An arginine on a β-strand, with a glutamate close beside it, marked this site on the UPF0125 protein HMPREF1487_06685 from Gammaproteobacteria. The binder was a helical miniprotein of 66 residues. All structures were generated computationally, and the effects on binding were predicted from those interfaces rather than measured.

Target sequence: MAERITIEVALALHDEQALIAQEVPVGTTVREALELSGMAERFPKVPIDTLAVGLFGKVIPDADTRVLEAGDRIELYRPLIADPKEARKRRAELAKARKEGGAD

Starting binder sequence: QESPKERIERFVETFVRAEKERYRRLKSMSREDQIDELLKTLSRMFGGPSEEQLEFWEEIIKKVLS

Structure prediction before any mutation:
């Protein structure tokens, strides 16, 4: 009997988000699972084959050869326009300065 | 009839909860590092981020991690 694993594929648009769970055979690559997921058909206006692909927050450059493990979540990424850590740090520093300066 | 903001909130909660349960490296991080890591992932997922998105996501993350 063939061994299978459960994995997920995630895409987030402003207007619609999808998290698709599927079972795939052991040995399935990230790209193969993405193709099997039906995500491109569900979101035909999204150029899914051009998006960066990641696992748990980390971009992977080798999706065509990376073999999945049970519990992996394939994530389809959009371009960043700002560094989120820098943006969070600036907001915290501003909030602190307002509090110390006699917050209004 | 869920609003767009309510749909995003539900997705983010589900996403963060799964990360908390399945991503072992997250468990070894400080709370502040956990927040930064999750905000980075969400930023890549949605594209951005704007300051409004970061505030919204950070509130959700803190709720789930509490």
């Amino acid at each position: 009997m063939a061994e299978r694993i459960t994995i997920e594929v995630a895409l987030a648009l402003h207007d619609e988000q999808a998290l698709i769970a599927q079972e795939v055979p052991v040995g399935t690559t990230v790209r193969e699972a993405l193709e099997l997921s039906g995500m491109a058909e569900r979101f035909p206006k999204v150029p899914i084959d051009t998006l960066a692909v990641g696992l748990f927050g980390k971009v992977i450059p080798d999706a065509d050869t990376r073999v999945l493990e049970a519990g992996d979540r394939i994530e389809l990424y959009r371009p960043l326009i700002a560094d989120p850590k820098e943006a969070r740090k600036r907001r915290a520093e501003l909030a602190k300065a307002r509090k110390e300066g006699g917050a209004d | 009839q869920e609003s767009p903001k309510e749909r995003i909130e539900r997705f983010v909660e589900t996403f963060v909860r799964a990360e908390k349960e399945r991503y072992r490296r997250l468990k070894s991080m400080s709370r502040e590092d956990q927040i930064d890591e999750l905000l980075k992932t969400l930023s890549r997922m949605f594209g951005g981020p704007s300051e409004e998105q970061l505030e919204f996501w950070e509130e959700i993350i803190k709720k789930v991690l509490s």

That arginine was target R73, and its neighbor was target E75. Binder helix 1 lay against this pair, while helix 3 reached target A10, L11, A12 and Y77. Each candidate carried one or more swaps in the binder and was compared with the parent sequence, meaning the best design up to that point.

With A18G, predicted binding weakened relative to the parent sequence. The alanine in helix 1 had only grazed target R73, and glycine made no lasting contact. Binder R22 also lost its salt bridge to target E8 and its hydrogen bond to the backbone of target G71. Glycine favors helices poorly, so it may have loosened this stretch.

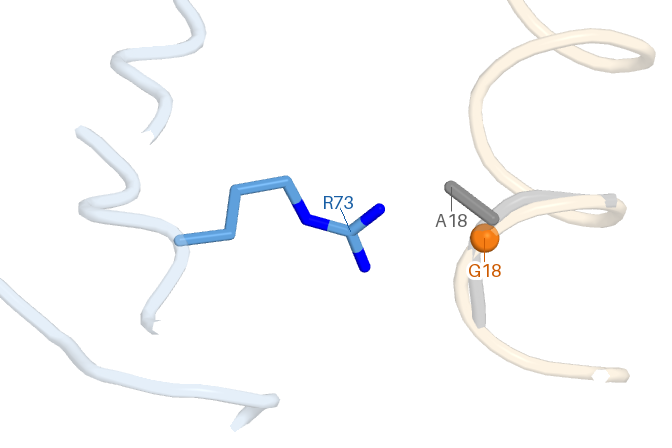
A18G is shown near target R73, with the old side chain gray, the new one orange and target residues blue. These views use one predicted model apiece and draw its polar contacts as dashes; only those that persist from model to model count as bonds in the text.

Following L39F, predicted binding to the target was essentially unaltered. Leucine and phenylalanine both rested against target R88 from helix 3, although binder E58 stopped packing against that arginine. The ring found no new partner, and the parent sequence stayed.

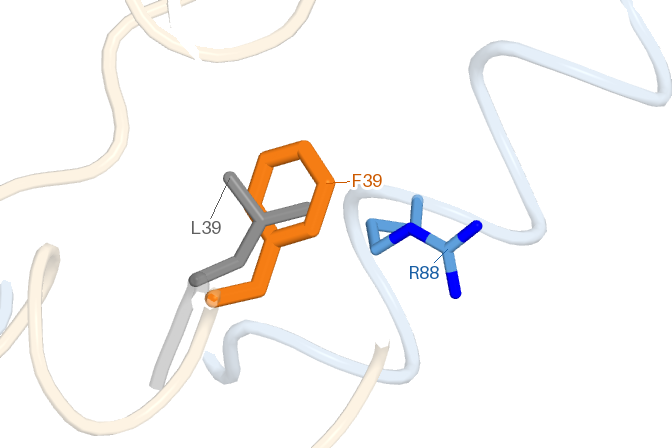
L39F is shown with target R88.

Once G47V/P49L was made, the binder was predicted to grip the target far more loosely than the parent sequence did. In the loop after helix 3, G47 had brushed target R78 and P79, and P49 had lain against target A82 and P84. The candidate could not be placed reliably, so its contacts were unknown. Glycine permits unusual backbone angles and proline restricts them, so replacing both may have reshaped the loop.

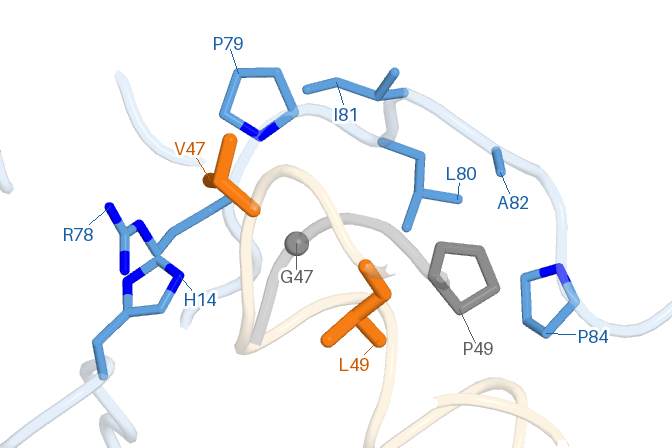
G47V/P49L is shown with target H14, R78 through A82, and P84.

For T41N, the prediction was weaker binding than the parent sequence. Threonine in helix 3 had packed against target G57, which asparagine hardly reached. Binder Y23 also came away from target F56, and binder L39 from target R88. The compact, branched threonine probably fitted this target loop better.

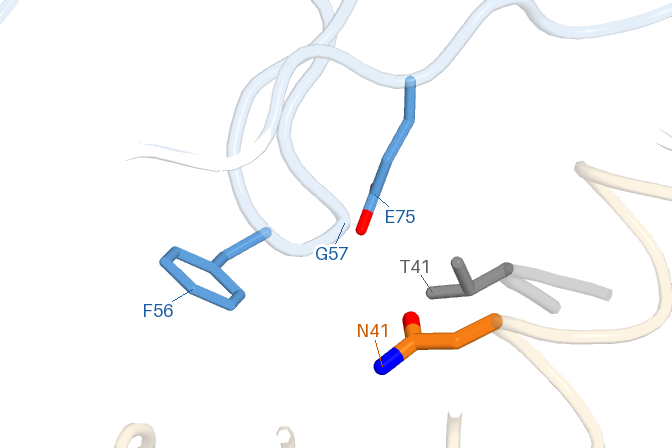
T41N is shown with target F56, G57 and E75.

Following G47Q/E58W, computed binding was reduced. Glutamine turned a glancing contact with target R78 into packing and a hydrogen bond. In helix 4, however, tryptophan gave up the glutamate's salt bridges to target R88 and R91 and found no stable partner. The binder shifted, and its R22 and Y23 lost contacts too. The new hydrogen bond evidently did not offset the other changes, though neither swap could be blamed alone.

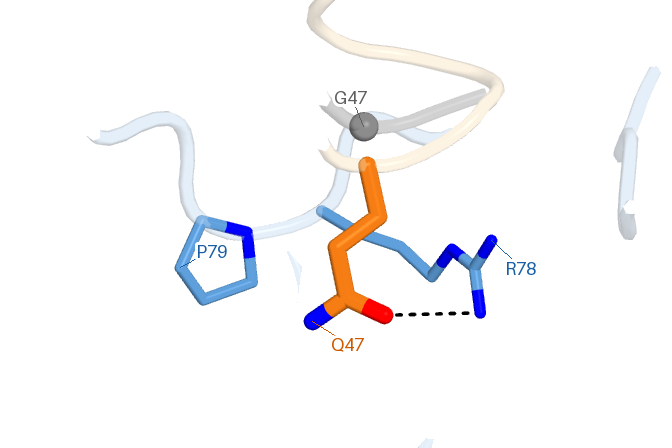
G47Q is shown with target R78 and P79.

Once E19S was made, the binder was predicted to hold the target more tightly. The glutamate in helix 1 had packed against target F56 and formed a salt bridge with target R73, but it also sat near the negative charge of target E75. Serine kept a hydrogen bond to the arginine without that repulsion, and binder R25 no longer lay near the like charge of target K58. Relief from repulsion plausibly outweighed the lost salt bridge, a reason to judge a charge by all its neighbors. E19S was carried forward in the parent sequence.

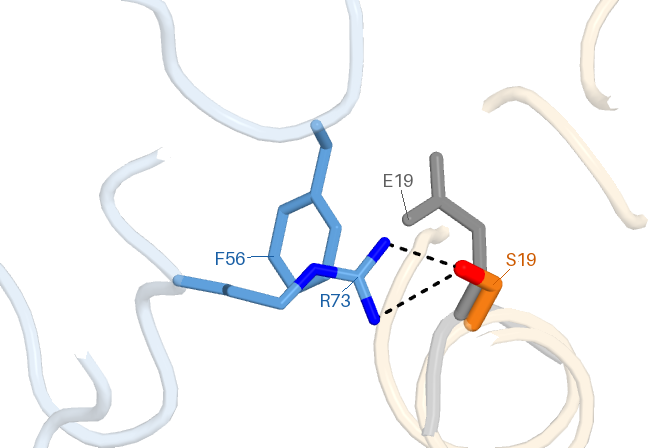
E19S is shown with target F56 and R73, the old binder laid onto the new pose.

With F46Q/L54D, predicted binding weakened sharply. In the parent sequence, F46 of helix 3 nestled against target A12, L13, H14 and Q17. Glutamine offered hydrogen bonds to target H14 and the backbone of target A12, but none of that packing, and binder R44 lost its backbone hydrogen bond to target R78. In helix 4, aspartate lost the leucine's faint contact with target R88. Removing the ring was a likely cause, although the pair did not isolate it.

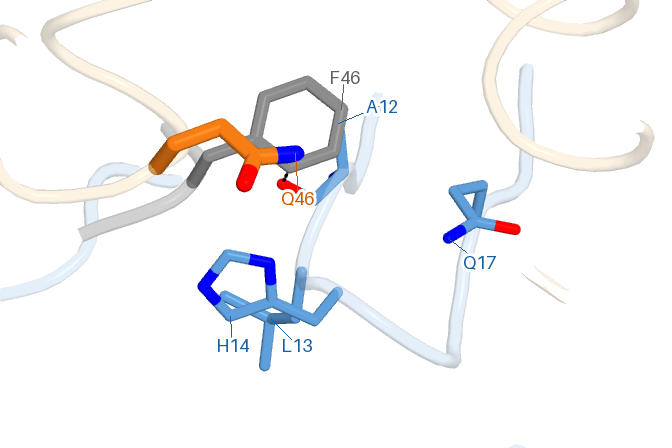
F46Q is shown with target A12, L13, H14 and Q17.

Following Y23F, modelled binding was about the same. Either ring at this binder loop position leaned on target F56, suggesting that the tyrosine hydroxyl added little. The swap was not kept.

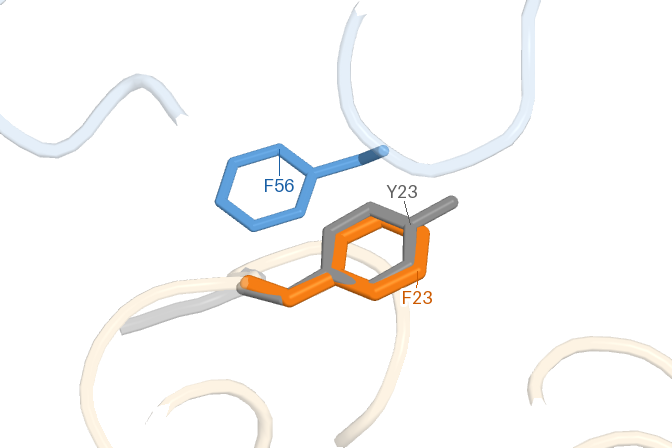
Y23F is shown with target F56, the old binder laid onto the new pose.

Once Q53L was made, the binder was expected to grip about as tightly as the parent sequence. The glutamine in helix 4 had only skimmed target H14, and leucine had no steady partner. The position appeared peripheral, and glutamine stayed.

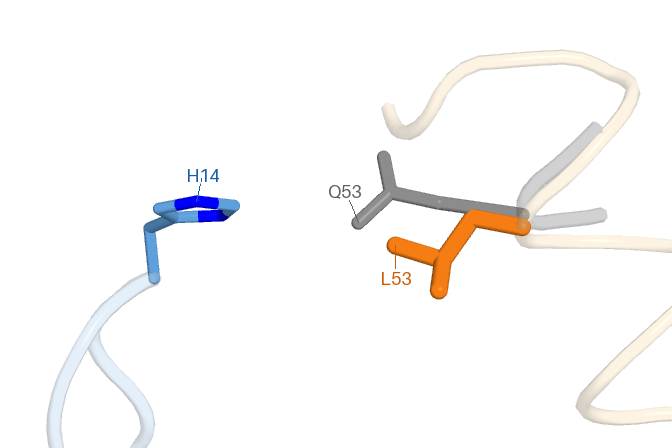
Q53L is shown with target H14.

For R22T/M45Q, the prediction was much weaker binding. Binder R22 had formed a salt bridge with target E8 and a hydrogen bond to the backbone of target G71. Binder M45, in helix 3, had fitted among target A10, L11, A12, E75 and Y77. No dependable pose emerged for the candidate. A polar amide probably suited that largely nonpolar patch poorly, but shortening the arginine may also have contributed.

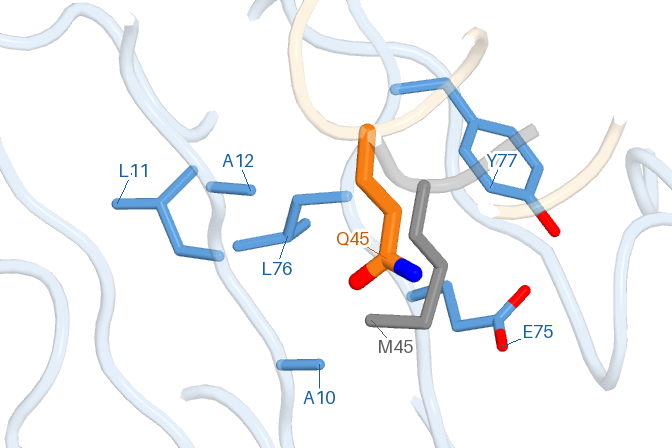
M45Q is shown with target A10, L11, A12, E75, L76 and Y77.

Following S19Y/S28G, predicted binding was reduced. In place of serine's hydrogen bond to target R73, tyrosine packed against target F56 and R73 and hydrogen-bonded to target E75 and the backbone of target G57. Yet binder M45 lost its packing against target A12. Binder position 28 had no steady contact before or after. The bulky ring may have disturbed the fit nearby, or glycine may have destabilized helix 2.

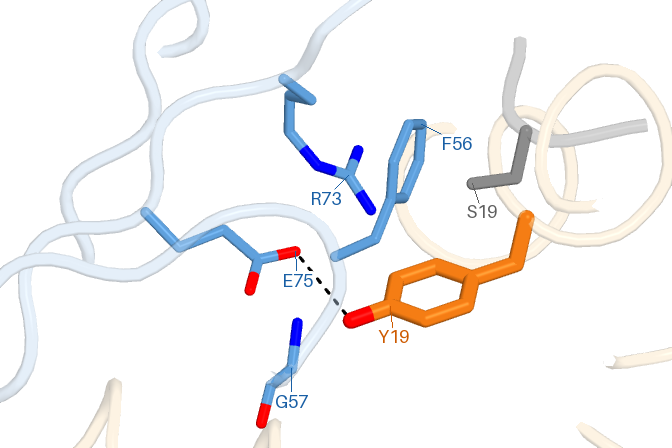
S19Y is shown with target F56, G57, R73 and E75.

Once A18V was made, the predicted grip was about as tight as before. Valine, like alanine, only grazed target E8 and R73. Binder R22 lost its salt bridge to target E8 and binder M45 its contact with target A12, at no evident cost. Alanine was retained.

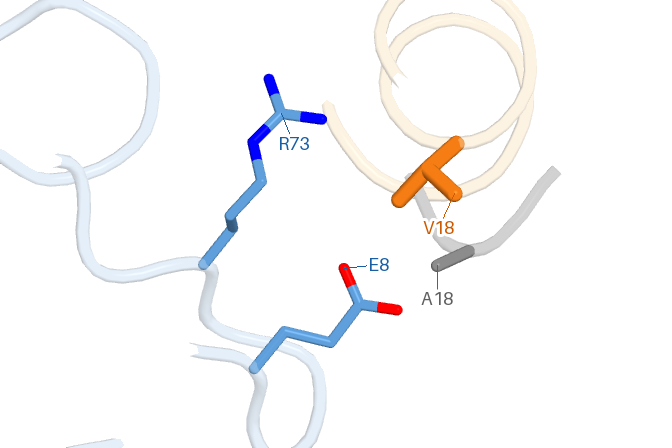
A18V is shown with target E8 and R73.

With F46V, computed binding weakened relative to the parent sequence. Phenylalanine had spread across target A12, L13, H14 and Q17, whereas valine scarcely reached target A12 and R78. This swap isolated the position and suggested that being nonpolar was not enough: the side chain also needed the reach and broad face of a ring.

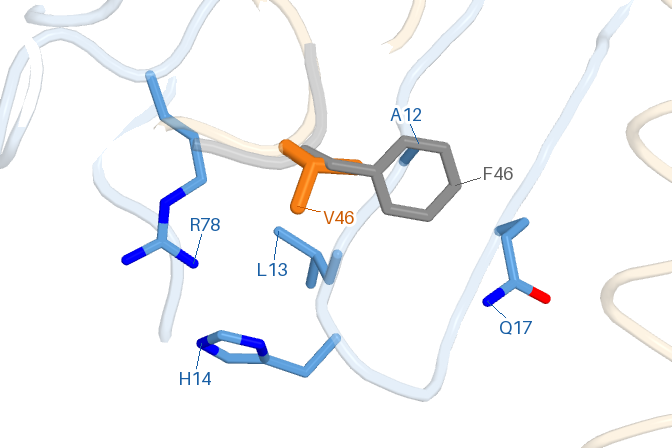
F46V is shown with target A12, L13, H14, Q17 and R78.

Following T14M/Y23R, predicted binding fell. Threonine in helix 1 had packed against target L19, which methionine touched only lightly. Arginine still lay against target F56, as tyrosine had. Either looser packing at the leucine or the loss of an aromatic partner for the phenylalanine could have been responsible.

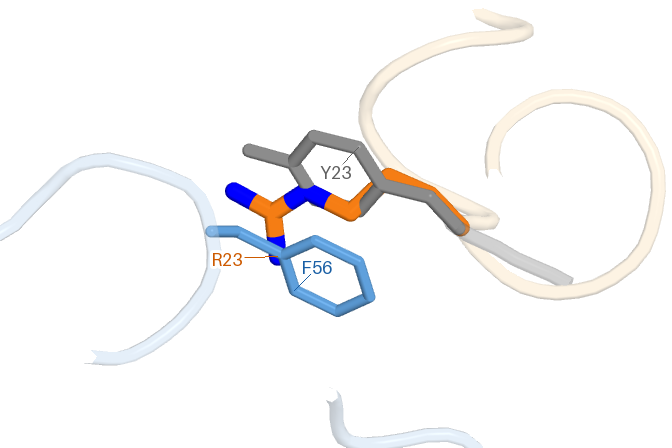
Y23R is shown with target F56, the old binder laid onto the new pose.

Once M45R was made, the binder was predicted to grip far more loosely, and it could not be positioned with confidence. Methionine had laid a flexible, nonpolar chain among target A10, L11, A12, E75 and Y77. Burying a larger, charged group there was probably too costly, even with a glutamate nearby. This agreed with the earlier candidate containing M45Q.

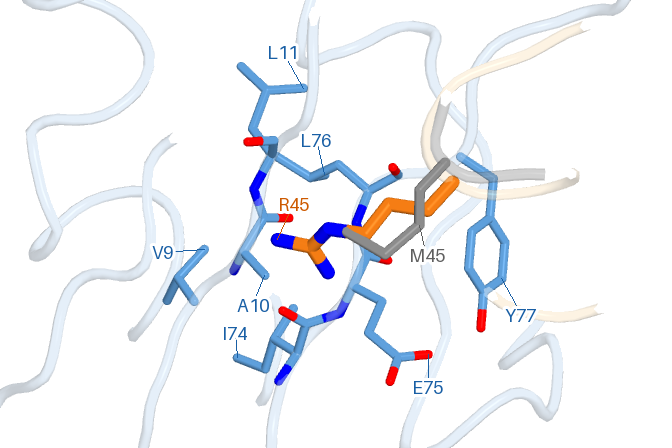
M45R is shown with target V9 through L11 and I74 through Y77, the variant laid onto the earlier design's pose.

For T41D/E52I, predicted binding was greatly weakened. Aspartate kept threonine's packing against target G57 and added a hydrogen bond to its backbone and a salt bridge with target R73. It also brought a negative charge near target E75, and binder F46 lost its backbone hydrogen bond to target R78. Binder position 52, in helix 4, had no lasting contact in either form. The charge arrangement recalled binder E19 and suggested repulsion again, although an effect of E52I could not be excluded.

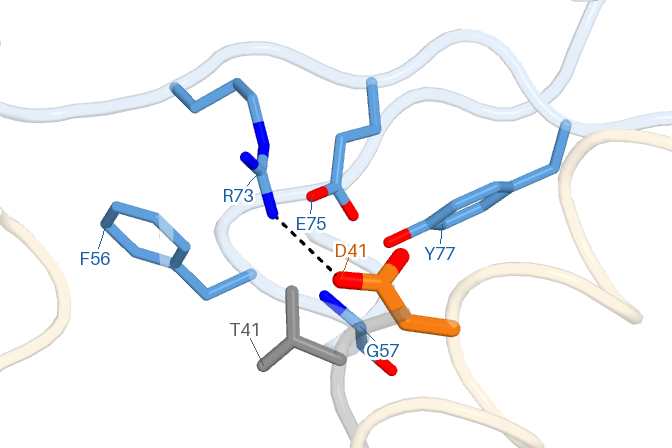
T41D is shown with target F56, G57, R73, E75 and Y77.

Following A18F, modelled binding was reduced. Where alanine had made only light contact, phenylalanine pressed against target E8, F56 and R73. The pose moved, and binder R22 lost its hydrogen bond to target G71. The rigid ring may have been too bulky to fit without displacing the binder.

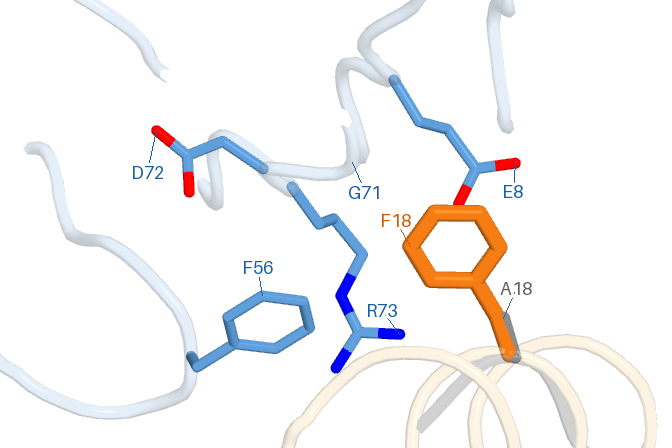
A18F is shown with target E8, F56, G71, D72 and R73, the old binder laid onto the new pose.

Once A18K was made, the binder was expected to hold on about as tightly as the parent sequence. Lysine reached beyond alanine to pack against target E8 and L19 and form a salt bridge with that glutamate, while binder R22 lost its hydrogen bond to target G71. A flexible chain seemed to fit where a ring had not, but its contacts brought no net gain, and it was not kept.

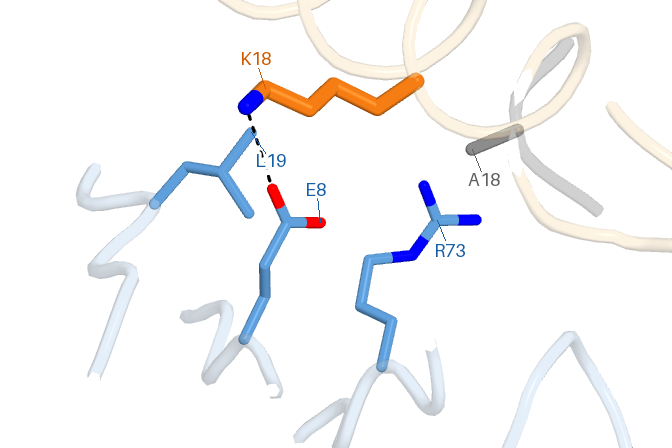
A18K is shown with target E8, L19 and R73.

With T14R/E37H, predicted binding improved relative to the parent sequence. Arginine preserved threonine's packing against target L19 and added a hydrogen bond to its backbone. In helix 3, glutamate had merely brushed target F56, whereas histidine hydrogen-bonded to that residue's backbone. Binder F11 gained packing against target A18, and binder R22 lost its polar links to target E8 and G71. Either new bond to the target backbone may have helped, and both swaps were carried forward.

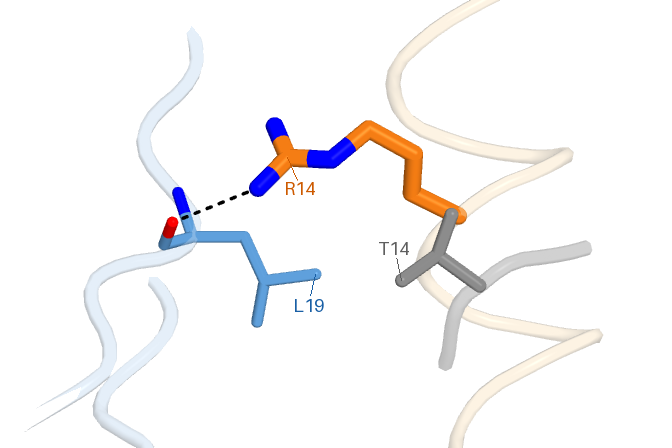
T14R is shown with target L19.

The best design overall was therefore T14R/E19S/E37H, which was predicted to bind far better than the starting binder and had a confidently modelled interface.

Final binder sequence: QESPKERIERFVERFVRASKERYRRLKSMSREDQIDHLLKTLSRMFGGPSEEQLEFWEEIIKKVLS

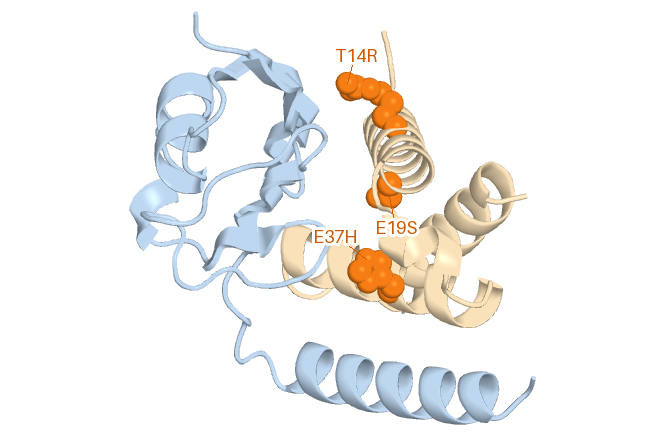
The whole final complex is shown with the target pale blue, the binder pale orange and the side chains that differ from the start as orange spheres.

Taken together, the predictions favored a nonpolar anchor on binder helix 3, with a flexible methionine at 45 against target A10 through A12 and Y77, and a broad aromatic ring at 46 against target A12, L13 and Q17. They also favored threonine at binder position 41 against target G57, and accepted tyrosine or phenylalanine at 23 against target F56. Binder F11, F15 and R44 contributed to the modelled interface as well, but were never varied.

Around that anchor, the predictions favored a small, neutral hydrogen-bonding residue at binder position 19 facing target R73, along with arginine at 14 and histidine at 37, tested as a pair, reaching the target backbone. Binder position 18 accepted alanine, valine or lysine, but fared worse with glycine or phenylalanine. The predictions argued against arginine at binder position 45 and a small side chain at 46. Less certainly, because the evidence came largely from paired swaps, they also disfavored polar amides at those two positions, replacing the binder's loop residues G47 and P49, and pairing an acid with target R73 where it also approached target E75.